# Recognizing a Charged Strand Surface on a DUF1579 Protein

A surface that mixes acids, bases and exposed aromatic rings poses a problem of matching. Each polar group that a binder covers gives up water and needs a replacement partner, and a charge that suits one neighbor may repel the next. The target here, a DUF1579 domain-containing protein from Sphingomonadaceae, presents such a surface of strands and loops to a 70-residue minibinder. All structures and outcomes below are computed predictions, untested by experiment.

Target sequence: MRYLALLFALVATPALSASTPTDGAAALLAQTAGRWQGELAYRDYQSNSWQALPMTVTIAAQPDQVTTIRTAQFDDGPKTGIVTITTVTMVDPAAATVAYASFRRSRAPDSGSAKIDSVVPGVDAAHWTMVTTERRGDGNDMAQVRETTTRAGDTMTTLKEVNPDGDKQDVWLPRNRSVLRRTGS

Starting binder sequence: MKRKKIEEIEGVKFFDWEDDDRFLLRVEKGFEDEVAEKIEEDEEFEIVADKLSEDENGVLFLLTPGYYED

The site includes the target's aromatic Y42 and F74, acidic D44 and D138, basic R104 and R175, and a loop running from D76 to T80. Each variant is built on the running best, initially the starting binder, and compared with it. Changes are always in the binder.

## 1. E18L and D50K

Binder E18 rests against target Y42. Binder D50 lies along target D76, G77 and K79, hydrogen bonding to T80 and the loop's backbone. The pair is predicted to be affinity-reducing. No reliable pose emerges, so new contacts are unknown, although a lysine beside target K79 could be repelled.

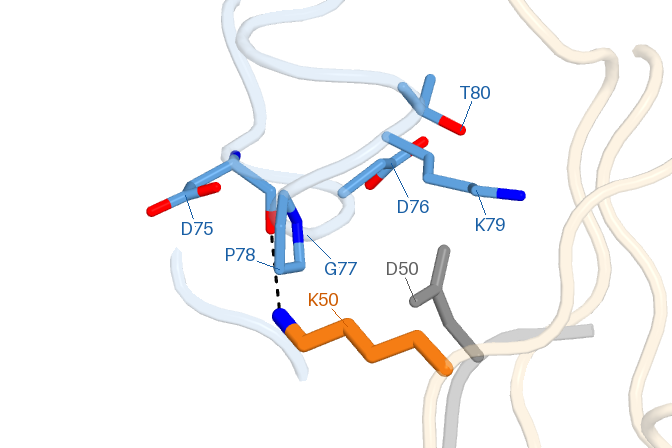
D50K beside target D76, K79 and T80, with the old side chain gray, the new one orange and target residues blue. Here and below, any dashes link polar atoms that lie close in one sampled model; only those that persist from model to model count as bonds in the text.

## 2. D50R and L62K

Arginine replaces the loop-binding D50, and lysine replaces L62, which touches target Y42 and D76. The prediction reads as a loss for binding. The binder's placement is uncertain. Long cations may suit neither the loop nor the nonpolar contact with Y42, but their effects cannot be separated.

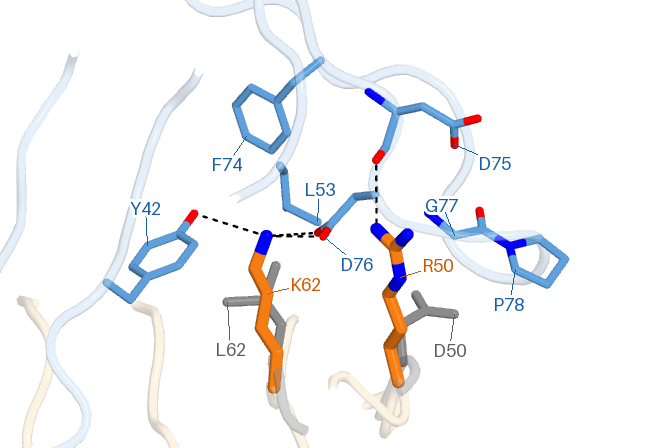
D50R and L62K with target Y42, L53, F74 and D76.

## 3. D50R and L62Y

D50 at the target loop again becomes arginine, while L62, against target Y42 and D76, becomes tyrosine. Modelled binding is probably looser than the running best, again without a dependable pose. An uncharged ring at position 62 does not rescue D50R, though its bulk may carry a cost of its own.

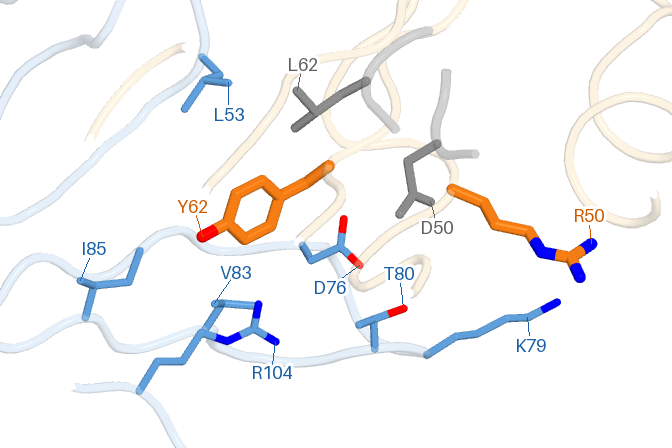
D50R and L62Y with target D76, K79, T80 and R104.

## 4. R26H and L62R

Binder R26 forms a salt bridge with target D44, and L62 covers target Y42 and D76. Together the changes are computed to be affinity-reducing. No trustworthy geometry results. Histidine, short and mostly neutral, would probably weaken the bridge, while arginine puts charge into a leucine's seat.

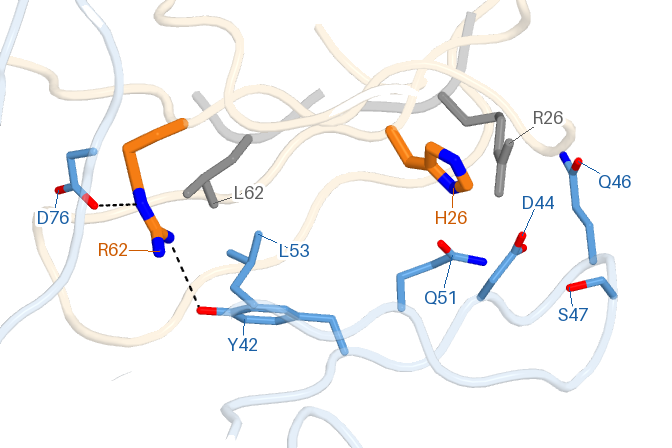
R26H and L62R with target Y42, D44, Q46 and D76.

## 5. V48Q and L52W

Binder V48 leans on target K79, and L52 on target L53. In the prediction, this pair is a non-event for binding, and it is not kept. The pose is unresolved, so contacts cannot explain the result.

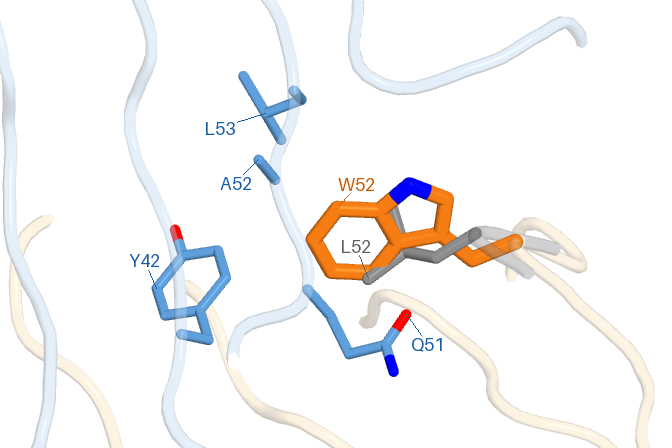
L52W with target Y42, Q51, A52 and L53.

## 6. K13R and R22L

Binder K13 touches target Q46. Binder R22 lies against target Y42 and F74, hydrogen bonds to Y42 and forms a salt bridge with D76, though it sits near the like charge of target R104. The variant is expected to bind more loosely than the running best. It yields no credible pose. Leucine cannot supply arginine's polar bonds, a plausible cause, but K13R may contribute.

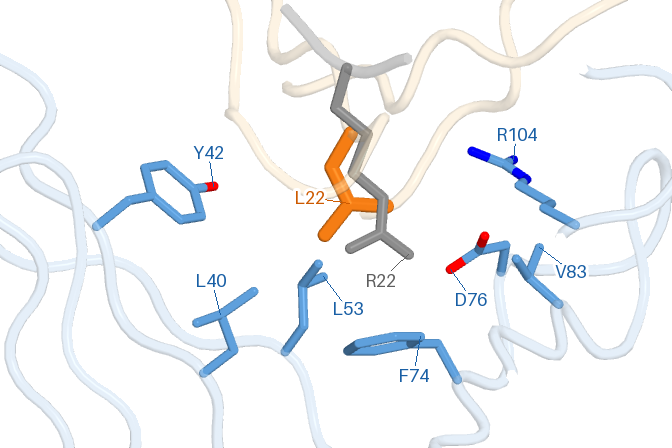
R22L with target Y42, F74, D76 and R104.

## 7. D50N

D50, hydrogen bonded to target T80 and the backbone of K79 and T80, becomes its neutral amide. The change is predicted to be affinity-enhancing, and D50N enters the running best.

N50 keeps the fit against the loop and the bond to T80, and now bonds to the backbone of target D76 and K79. Binder F14 loses contact with target Q46. Asparagine can donate as well as accept hydrogen bonds, and it removes a negative charge beside D76. Its likely advantage over lysine and arginine is that it does so without adding length or a positive charge near K79.

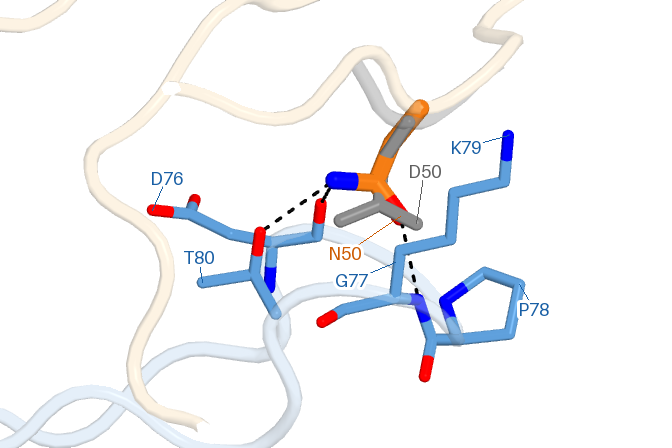
D50N with the target loop from D76 to T80.

## 8. L52M

Binder L52, in contact with target L53, becomes a more flexible methionine. Computed binding is probably indistinguishable from the running best, so leucine stays. M52 reaches target Q51 as well as L53, while binder W17 loses a backbone hydrogen bond to target R175. These differences may offset each other, or the position may simply be tolerant.

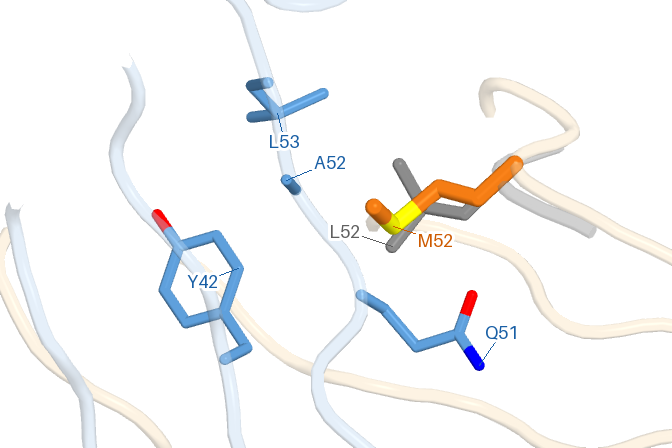
L52M with target Y42, Q51 and L53.

## 9. E18S and R22I

Binder E18 now touches target Y42 and R175, while R22 engages target Y42, F74 and D76. The pair is modelled as affinity-reducing and is dropped.

S18 only grazes its partners, and I22 retains just a contact with Y42. Binder D16 loses its salt bridge to target R175. New contacts, from binder F14 to target Y45 and binder D20 to target R136, apparently fail to make up for the shorter side chains.

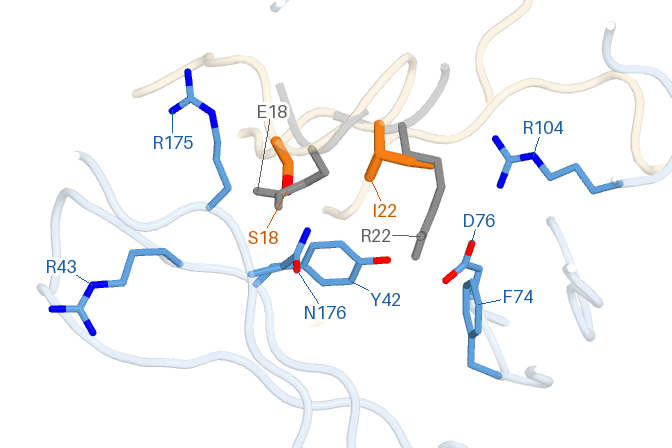
E18S and R22I with target Y42, F74, D76 and R175.

## 10. K13H and T64N

Binder K13 lies against target Q46. Binder T64 touches target D76 and T80 and hydrogen bonds to the latter. The prediction is a large gain for binding, and both changes join D50N in the running best.

H13 adds a hydrogen bond to Q46. N64 trades the T80 bond for bonds to target D76 and R104, suggesting that an amide, being both donor and acceptor, suits a place between an acid and a base. Binder A49 also gains a backbone hydrogen bond to target K79, and binder E69 a salt bridge to target R105. Neither change can be credited alone.

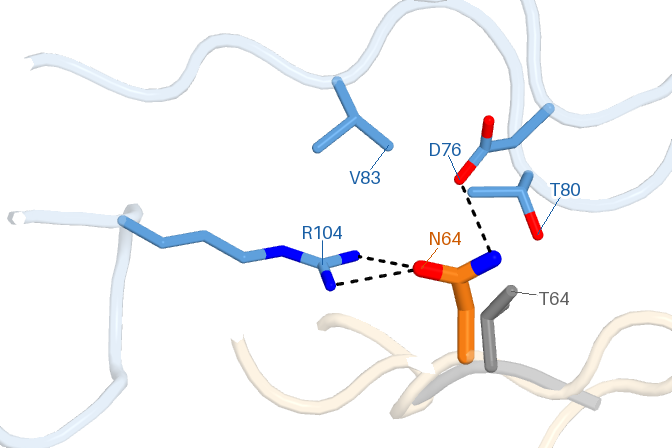
T64N with target D76, T80, V83 and R104.

## 11. F15L

Binder F15, which has no persistent contact with the target, becomes leucine. Predicted binding is far looser than the running best, and phenylalanine stays.

L15 meets target D44 and Q51, and the binder shifts. Binder D16 and E18 gain interactions with target Y42, and binder D19 switches its salt bridge from target K160 to R104. Binder D20 loses its hold on target I85 and R104. F15 may therefore support the strand's position without itself binding.

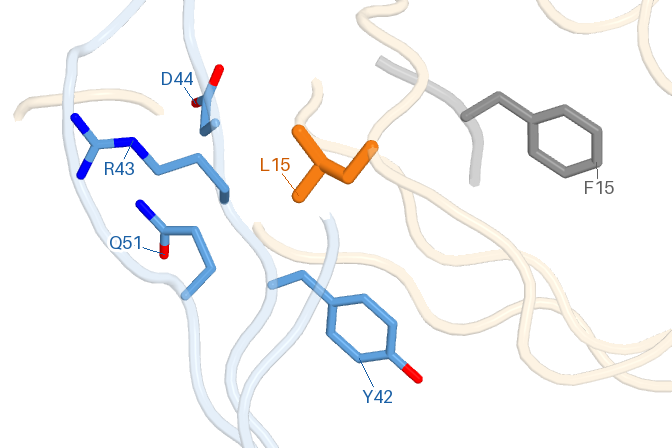
F15L with target Y42, D44 and Q51, the old binder laid onto the new pose.

## 12. D16L and R22V

Binder D16 pairs with target R175, while R22 bonds to target Y42 and D76 and touches F74. These changes are computed to be affinity-reducing and are not retained. L16 lies against target Y45 and R175, and V22 touches only Y42. The salt bridges at both positions vanish, as does that of binder E69. Nonpolar contact seems a poor substitute for charge pairing here.

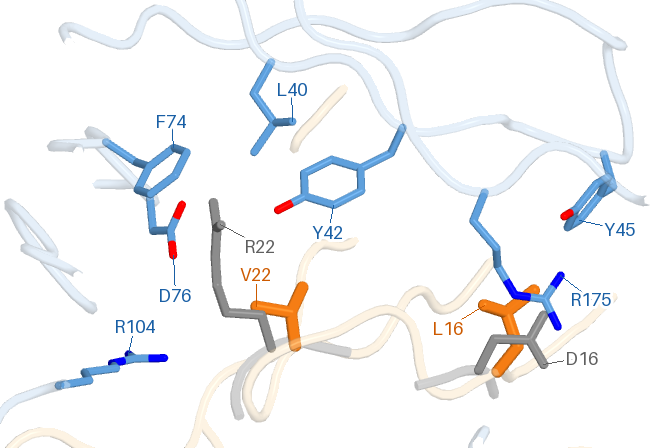
D16L and R22V with target Y42, Y45, D76 and R175.

## 13. E18D and R22K

Both changes conserve charge. Binder E18 touches target Y42 and hydrogen bonds to N176, while R22 spans target Y42, F74 and D76. The modelled result is a loss for binding, leaving the running best unchanged.

D18 preserves the glutamate's contacts. K22 keeps the D76 salt bridge but loses the Y42 hydrogen bond and the F74 contact, and binder E69 again parts from target R105. This suggests, without isolating it, that arginine's flat guanidinium offers more than charge.

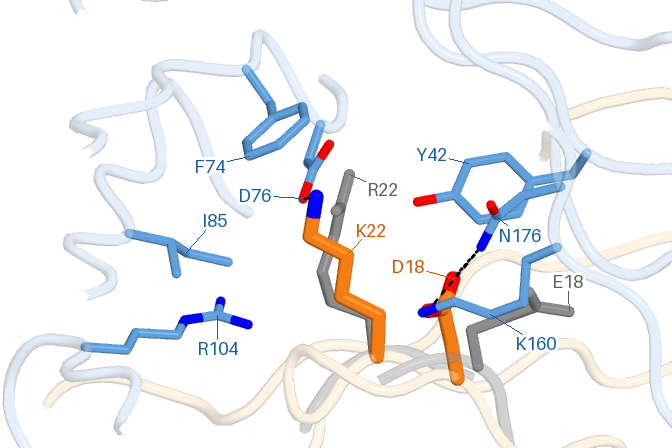
E18D and R22K with target Y42, F74, D76 and N176.

## 14. N64Y and Y68W

Binder N64 links target D76 and R104, while Y68, in a binder loop, has no steady partner. The variant is predicted to bind far more loosely than the running best and is set aside.

Y64 spreads over target D76, T80, V83 and R104, keeping the hydrogen bond to R104 but not to D76. W68 merely brushes T80. Covering an acid without bonding to it may be costly, although the tryptophan could share the blame.

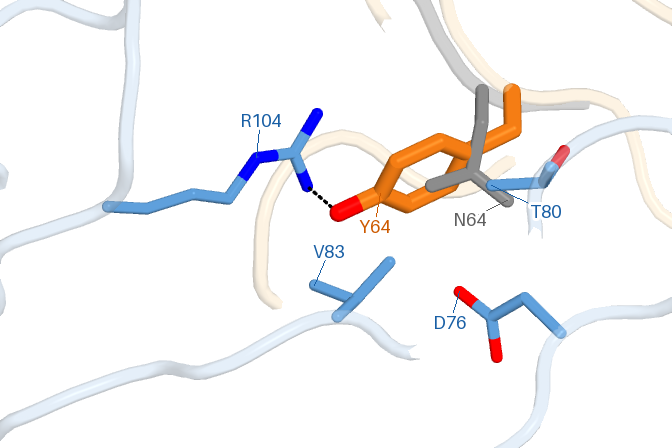
N64Y with target D76, T80, V83 and R104.

## 15. W17R and L62I

Binder W17 makes only glancing contact with target D138, G139 and R175, and L62 sits on target Y42 and D76. The pair is predicted to be affinity-enhancing, and both changes are kept.

R17 settles against D138 and G139 and forms a salt bridge with D138, while I62 keeps leucine's partners. Binder F14, D16 and R22 gain contact with target Q46, Y45 and Y42, respectively, while binder L52 leaves target L53 and the E69 bridge is lost. The new ion pair is a plausible reason for the gain, but isoleucine's shape may also help.

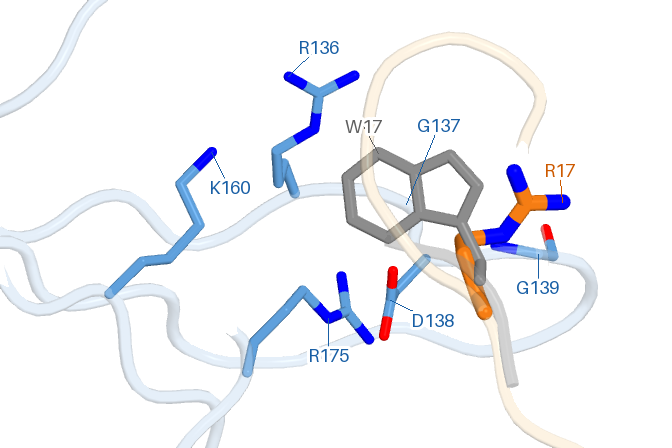
W17R with target R136, D138, G139 and R175.

## What the target asks of a binder

The overall best design carries K13H, W17R, D50N, L62I and T64N. It is predicted to bind far better than the start, with a confidently modelled interface.

Final binder sequence: MKRKKIEEIEGVHFFDREDDDRFLLRVEKGFEDEVAEKIEEDEEFEIVANKLSEDENGVLFILNPGYYED

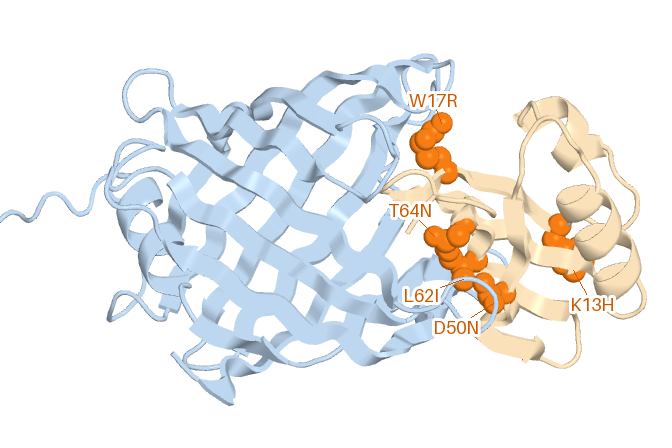
The final complex, with the target pale blue, the binder pale orange and side chains that differ from the start as orange spheres.

The predictions favor compact, neutral amides at binder positions 50 and 64, where they can hydrogen bond to the target's D76 loop and to R104. Around target Y42, they favor arginine at 22 and a branched aliphatic residue at 62, supported by binder E18 and L24. Farther out, the favored design matches charges: binder R17 with target D138, and likewise D19 with K160, D21 with R107, R26 with D44 and E40 with K79. Histidine at 13 lies against target Q46, and position 52 appears tolerant of other hydrophobic residues.

The predictions disfavor variants with long cations at 50, cations or tyrosine at 62, tyrosine at 64, or aliphatic residues or lysine at 22, though all of these lessons rest on paired changes. They also favor keeping binder F15, which appears to help set the pose without steadily touching the target.